# Editing a nanobody against an AraC-family helix-turn-helix protein

The starting design was a 117-residue nanobody with an acidic CDR2, and it had no reliable pose on its target, an AraC-family regulatory helix-turn-helix protein from Bacteroidota. All structures and binding outcomes here were computed, not measured.

Target: MPVRRCRSIYIKYKVKIIETRLLSSDMRINEMVDEFKFSDESHLNRVFKKYKGMSPSSFRKNELAKFLV

Starting nanobody: QVQLVESGGGLVQSGDSLRLSCTASGRTISDYDLGWYRQAPGKRRELVADIDWDDEIYYADSVKGRFTISRDNTKDTVYLQMNSLKPEDTAVYYCNARDLVLSGNYWGKGTQVTVSS

Modelled complex:
């Protein structure tokens, strides 16, 4: 497998972990920045939006809305 | 371990251009997300421009159309071409390199850019 293809797969996996944290906790974005070694919140937001098509806060809001009755 | 050294800062007039360079040593930059950040006195450091490991580019709204980020992997250098400079662009500009796979995050010491009216 080409090295660039492996990087894309690994980054998508990291984004999946961030999705889980967004839904399973009230963890602050700056804590995830440090944990996942992003340069800042803007970098994390951009990478997340690149893969998911929306910001982390929009993702959390949209996903939590699915549990409303 | 990566060390980043910025150059090209200085004092210029409003409307002038400057080109910042950031050269990495220790490792090649081809696998890094690279960025330019800036920090003005009393303000938080903010992203100016990013170029990802796969060459996707992002600009802050305040610099779109005026600034251009590029990289030369053969020289391990990232550039920021800054055109139509304004006094509000005055800041210390920092180079940043991040490897999301190997969890590397590296910062330069910064270069001062001062734009007088």
């Amino acid at each position: 497998m080409p090295v660039r293809r492996c990087r894309s797969i690994y980054i998508k996996y990291k984004v999946k972990i961030i999705e889980t944290r967004l839904l399973s906790s009230d963890m602050r974005i700056n804590e995830m920045v440090d944990e996942f070694k992003f340069s800042d919140e803007s970098h994390l937001n951009r990478v997340f939006k690149k893969y998911k098509g929306m910001s982390p806060s929009s993702f959390r809001k949209n996903e939590l809305a699915k549990f409303l009755v | 371990q990566v060390q980043l050294v910025e150059s090209g800062g200085g004092l210029v007039q409003s409307g002038d251009s400057l080109r910042l360079s950031c050269t990495a040593s220790g490792r090649t930059i081809s696998d890094y997300d690279l960025g330019w950040y800036r920090q003005a006195p009393g303000k938080r450091r903010e992203l100016v421009a990013d170029i990802d490991w796969d060459d996707e580019i992002y600009y802050a709204d305040s610099v779109k159309g005026r600034f251009t980020i590029s990289r030369d992997n053969t020289k391990d250098t990232v550039y920021l071409q800054m055109n139509s400079l304004k006094p509000e662009d005055t800041a210390v500009y920092y180079c940043n390199a991040r490897d999301l796979v190997l969890s590397g995050n590296y910062w330069g010491k910064g270069t001062q850019v001062t734009v007088s009216s």

Numbering is sequential along each chain, not by an antibody scheme. Each variant was made from, and compared with, the best design up to that point, called the parent.

## Variant 1

Versus the parent, Trp53Asp + Asp55Gly + Glu56Asp was predicted to bind worse. These CDR2 edits traded a large aromatic ring for a charge, removed one acid and shortened another. Neither design settled into a pose, so no contact explained the loss.

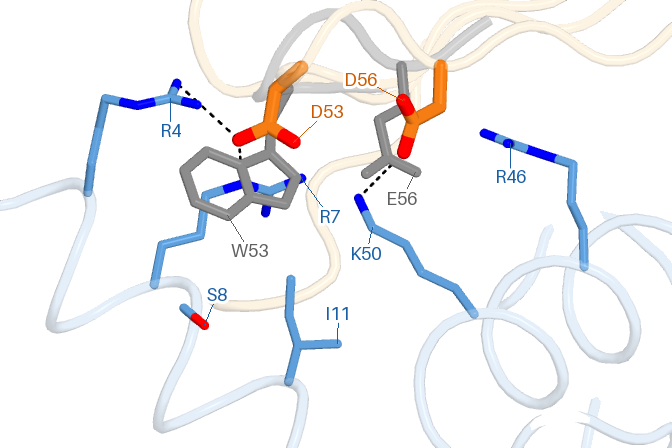
Trp53Asp and Glu56Asp, with old side chains in gray, new ones in orange, and target residues including Arg4, Arg7, Ile11 and Lys50 in blue. The close-ups each come from a single predicted structure, whose polar contacts are dashed; some don't hold up in repeat predictions, and the text doesn't count them.

## Variant 2

The Asn96His form was predicted to grip the target less tightly. It put a bulkier ring at the base of CDR3, but the placement stayed uncertain and the cause was unclear.

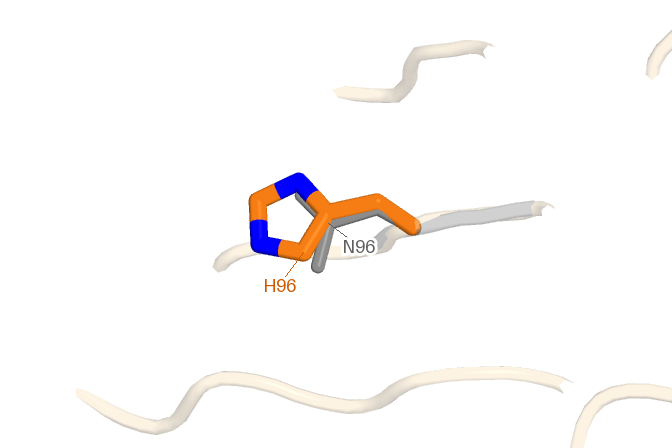
Asn96His, with the old binder laid onto the new pose and no target residue near enough to draw.

## Variant 3

Arg98Lys + Val101Leu + Ser103Val made the binder stick less tightly in the prediction. CDR3 kept its charge and became more hydrophobic, again without a dependable pose. The starting design remained the parent.

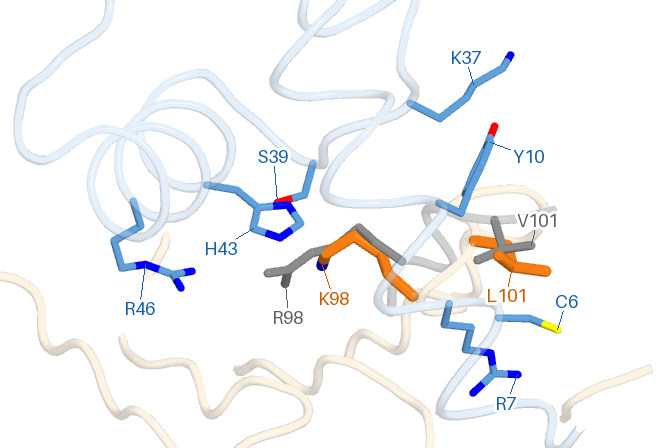
Arg98Lys and Val101Leu with target residues including Arg7, Tyr10, His43 and Arg46.

## Variant 4

The binder was altered by Asp54Glu, and its predicted grip tightened. A defined pose appeared, with Glu54 in CDR2 forming a salt bridge to the target's helical Lys50. Glutamate carries the same charge as aspartate one methylene farther out, and that reach probably helped it meet the lysine. This variant became the parent.

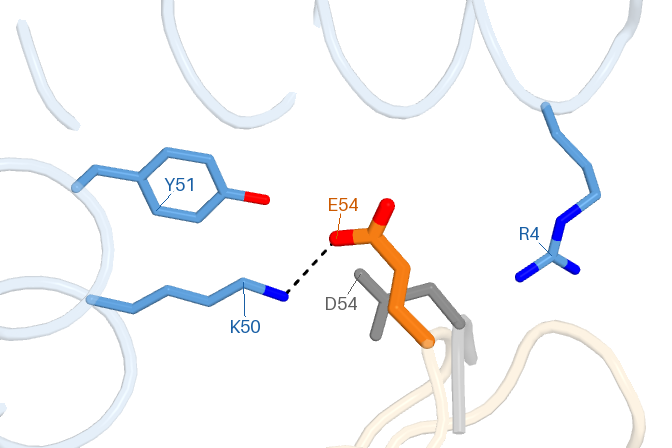
Asp54Glu with target Arg4, Lys50 and Tyr51.

## Variant 5

Asp50Gln was expected to weaken binding greatly. In the parent, Asp50 of CDR2 lay against the target's helical Arg46 and formed a salt bridge with it. Glutamine can hydrogen-bond but cannot offset a positive charge, and the pose became uncertain. In this parent, the acid appeared to be needed.

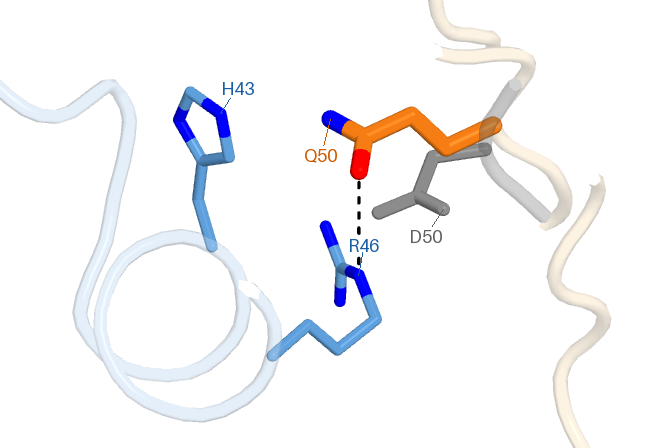
Asp50Gln with target His43 and Arg46.

## Variant 6

In the modelled complex, Asp50Ser was a strongly affinity-reducing change. Serine likewise gave up the salt bridge to target Arg46, and no reliable pose remained. With both a longer and a shorter neutral residue faring badly, the missing charge seemed a likelier cause than size.

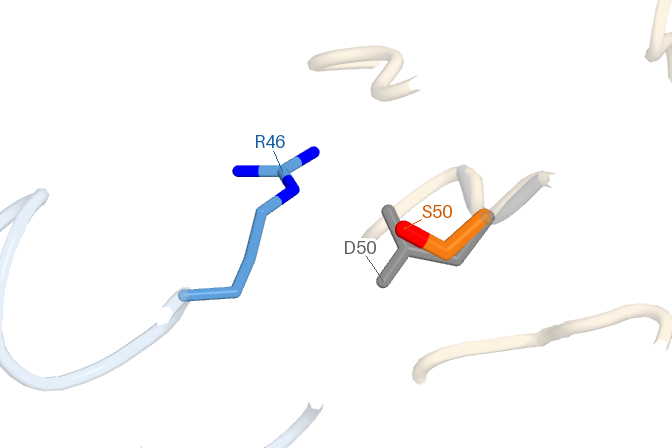
Asp50Ser laid onto the parent's pose, with target Arg46.

## Variant 7

Compared with the parent, Trp53Asp was predicted to bind far worse. Trp53 in CDR2 had rested on target Arg4, Arg7, Ser8 and Ile11, with a backbone hydrogen bond to Arg4. With aspartate, the pose was lost. An acid might seem suited to two arginines, but this helical surface apparently needed a broad ring to cover their stems and the isoleucine.

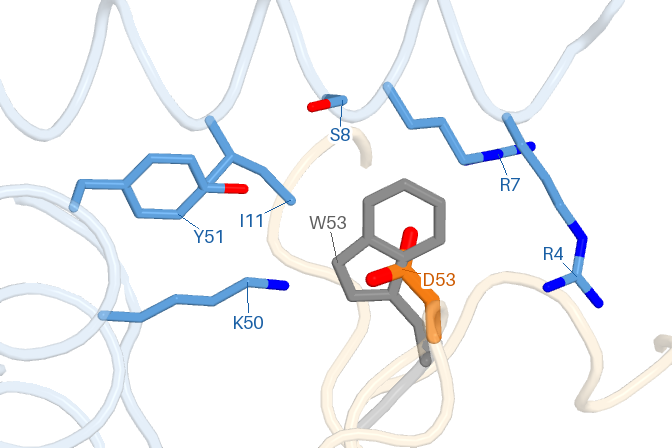
Trp53Asp with target residues including Arg4, Arg7, Ser8 and Ile11.

## Variant 8

The Trp53Asp + Arg98Leu + Asn105Leu form had a much weaker predicted grip. In the parent's CDR3, Arg98 had hydrogen-bonded to the backbone of target Lys37 and Phe38 and contacted His43, while Asn105 only grazed Phe38 and Ser39. The variant had no clear pose. Losing Trp53 had been enough for that already, so little could be concluded about either leucine.

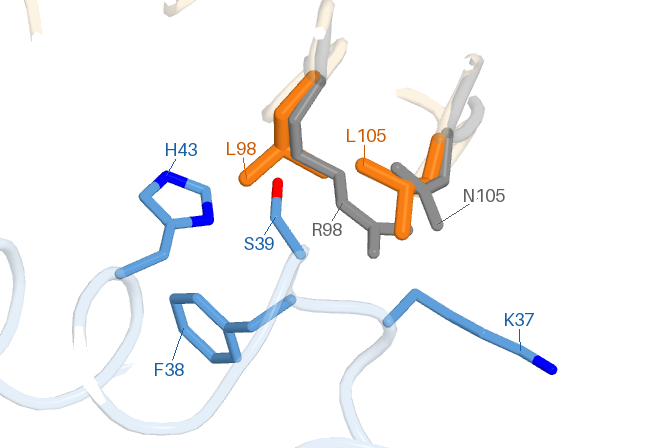
Arg98Leu and Asn105Leu laid onto the parent's pose, with target Lys37, Phe38, Ser39 and His43.

## Variant 9

Asn105Leu alone made the binder stick more tightly in the model. Where asparagine had made glancing contact, leucine settled against the target's Lys37, Phe38 and Ser39, probably burying more nonpolar surface on that loop.

Nearby contacts shifted too. The binder's Tyr37 and Ser103 gained hydrogen bonds to target Ser39 and Lys14, respectively, while its Asn96 lost one to Ser39. Binder Arg98 lost its bond to the target's Lys37 backbone and now lay close to target Arg46, a like charge. Leu105 was carried forward.

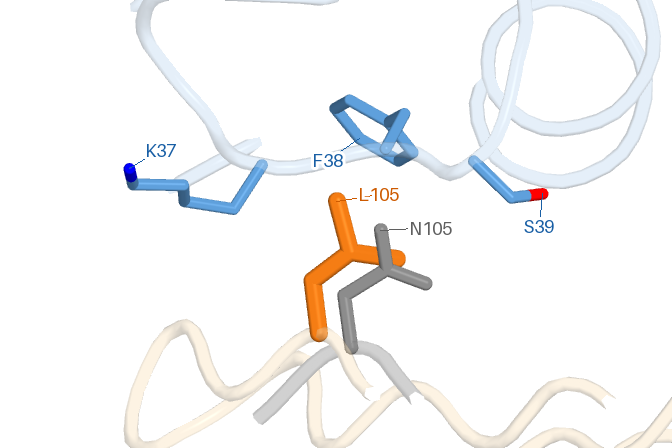
Asn105Leu with target Lys37, Phe38 and Ser39.

## Variant 10

With Asp52Tyr, the binder's predicted grip loosened sharply. Asp52 in CDR2 had formed another salt bridge to target Lys50, and with tyrosine the pose dissolved into uncertainty. Lost charge, added bulk or both could have been responsible.

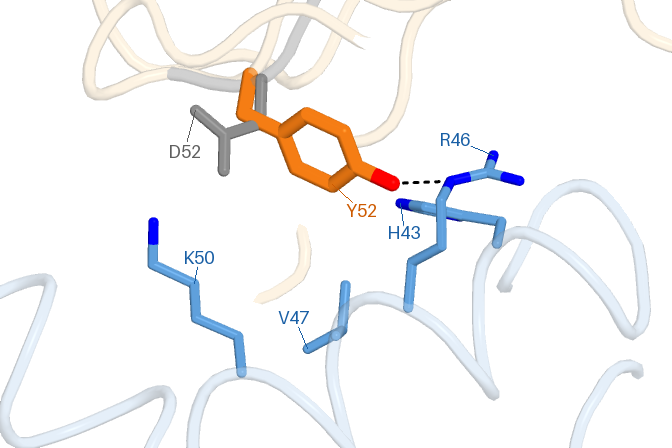
Asp52Tyr with target His43, Arg46, Val47 and Lys50.

## Variant 11

Leu100Met + Leu105Val was expected to weaken binding. Leu100 in CDR3 had sat against a hydrophobic patch of target Ile11, Phe38 and Val47. Methionine kept the backbone hydrogen bond to target Lys14 but lost Val47, and the shorter Val105 no longer reached Phe38. Both edits thinned the packing, although their shares of the loss could not be separated.

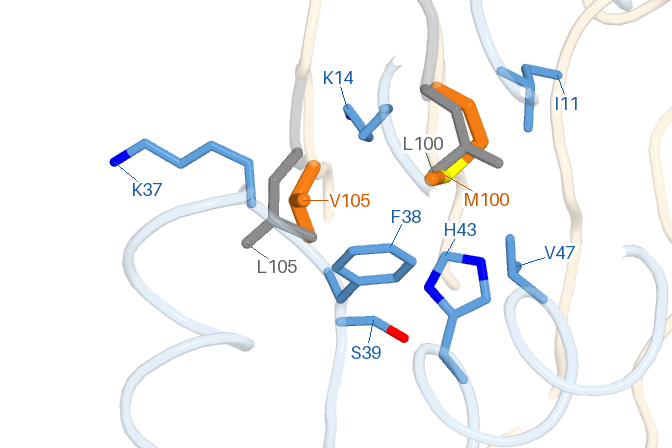
Leu100Met and Leu105Val with target residues including Ile11, Lys14, Phe38 and Val47.

## Variant 12

Glu56Asp + Asp99Trp reduced predicted affinity by a wide margin. Glu56 in CDR2 had formed a salt bridge with target Lys50, and Asp99 in CDR3 one with target Arg7. The variant could not be placed reliably. Replacing an acid with a bulky indole was the more drastic edit and the likelier cause, but it was not tested alone.

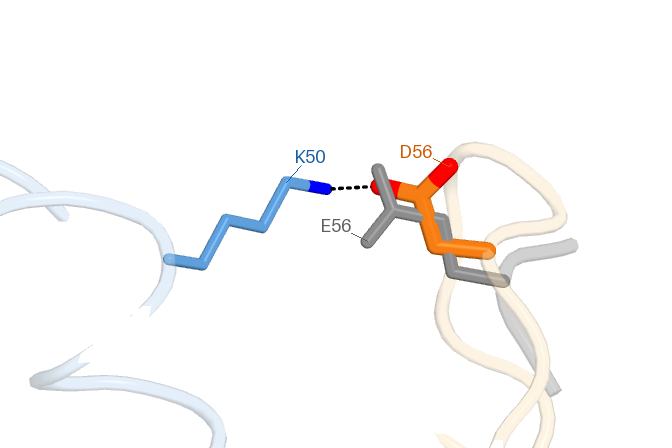
Glu56Asp with target Lys50.

## Variant 13

Against the parent, Asp31Arg + Asp50Ser + Leu100Lys was predicted to bind far worse, and it had no settled pose. It removed the salt bridges from Asp31 in CDR1 to target Arg7 and from Asp50 to target Arg46, and put a charge where Leu100 had met the hydrophobic patch. Added positive charge probably suited this basic surface poorly, though Asp50Ser had been damaging by itself.

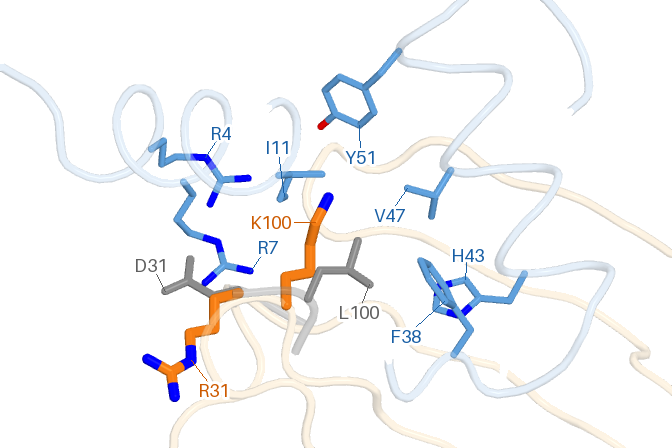
Leu100Lys and Asp31Arg laid onto the parent's pose, with target residues including Arg7, Ile11, Phe38 and Val47.

## Variant 14

The Asp50Gln + Arg98Val form was predicted to grip the target more tightly. Gln50 replaced the salt bridge to target Arg46 with a hydrogen bond and packed against target His43. Val98 gave up arginine's hydrogen bond to target Ser39 but still touched His43, as the binder's Asp33 now did too. Leu105 slipped off target Phe38.

Asp50Gln alone had been very costly in an earlier parent. A plausible reading is that Asp50 had been offsetting the repulsion between binder Arg98 and target Arg46, and became dispensable once Arg98 was gone. Val98 was never tried alone, so the gain belonged to the pair, and both were kept.

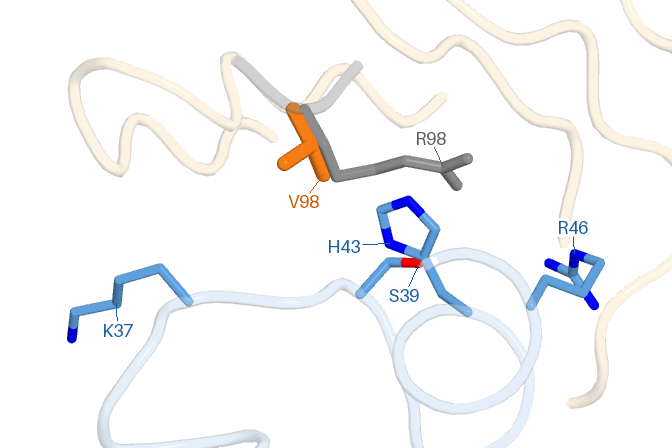
Arg98Val with target Lys37, Ser39, His43 and Arg46.

## Variant 15

Asp33Glu + Val101Ala made the modelled binder stick much less tightly. Glu33 in CDR1 kept the hydrogen bond to target His43, but neither it nor Gln50 packed against that ring any longer. Ala101 in CDR3 still touched target Arg7 and Tyr10, with less side chain to offer. Other contacts were both gained and lost, and the changes did not fully explain so large a drop.

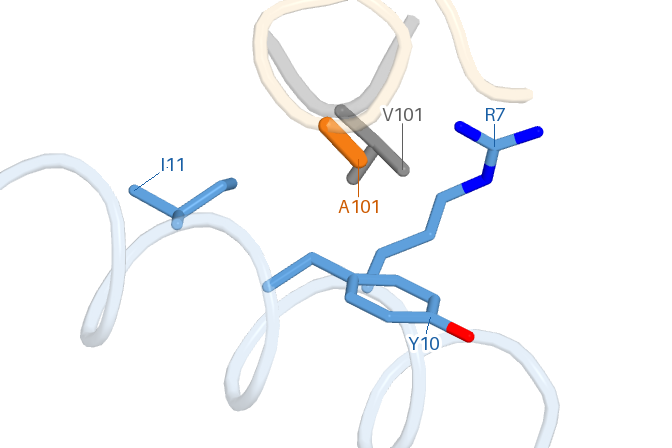
Val101Ala with target Arg7, Tyr10 and Ile11.

## Variant 16

The binder was altered by Tyr58Phe, and its predicted grip stayed about the same. Either ring at this CDR2 position lay against target Arg46, suggesting that the hydroxyl contributed little. The parent was retained.

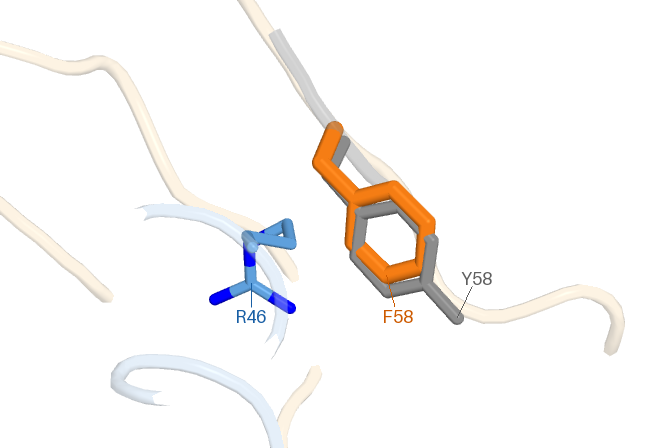
Tyr58Phe with target Arg46.

## Variant 17

Tyr32Leu + Glu56Asp + Tyr58Phe was expected to improve binding. Position 32 in CDR1 made no lasting target contact with either residue, Asp56 kept the salt bridge to target Lys50, and Phe58 stayed on target Arg46. The binder's Trp107 lost its contact with target Ser39.

The contacts did not explain the gain. Since Tyr58Phe alone had been neutral, it presumably came from the other edits or the combination. All three were carried forward.

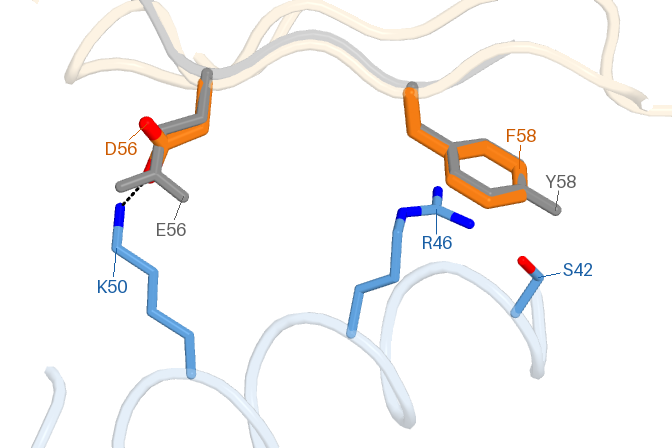
Tyr58Phe and Glu56Asp with target Ser42, Arg46 and Lys50.

## The final design

Variant 17 was the best overall, with a well-defined modelled interface and far better predicted binding than the start. It carried Tyr32Leu + Asp50Gln + Asp54Glu + Glu56Asp + Tyr58Phe + Arg98Val + Asn105Leu.

Final nanobody: QVQLVESGGGLVQSGDSLRLSCTASGRTISDLDLGWYRQAPGKRRELVAQIDWEDDIFYADSVKGRFTISRDNTKDTVYLQMNSLKPEDTAVYYCNAVDLVLSGLYWGKGTQVTVSS

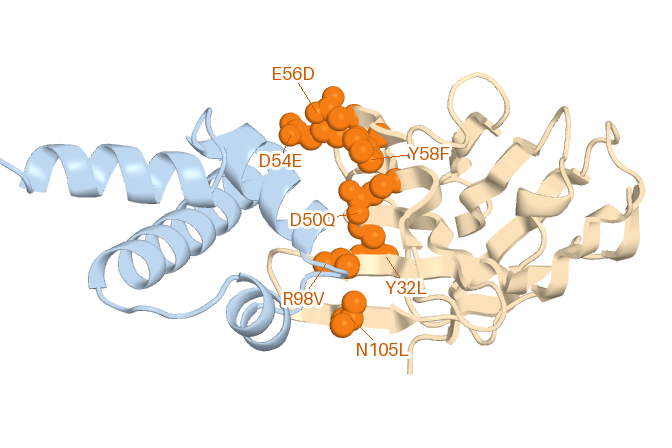
The whole final complex, with the target in pale blue, the binder in pale orange and the side chains that differ from the start as orange spheres.

## What this target wants

The predictions favored acids facing the target's basic residues. The binder's Asp52, Glu54 and Asp56 surrounded target Lys50, with the longer acid preferred at 54, while its Asp99 and Asp31 engaged target Arg7.

They also favored substantial nonpolar side chains: Trp53 across target Arg4, Arg7 and Ile11, Leu100 on target Ile11, Phe38 and Val47, and Leu105 against the loop at target Ser39. Val101 covered target Arg7 and Tyr10, though its role was never isolated. Either tyrosine or phenylalanine served at 58.

Around target His43 and Arg46, the preferred arrangement was neutral Gln50 with small, nonpolar Val98, alongside Asp33. Hydrogen bonds from the binder's framework Tyr37 to target Ser39 and Asp40, and from its Ser103 to target Lys14, completed the interface.

The predictions argued against an acid in place of Trp53, a bulky neutral residue at 52, and neutralizing position 50 while Arg98 remained. Less firmly, because the edits came in groups, they disfavored positive charges at 31 and 100, tryptophan at 99, a longer acid at 33, and smaller side chains at 101 and 105.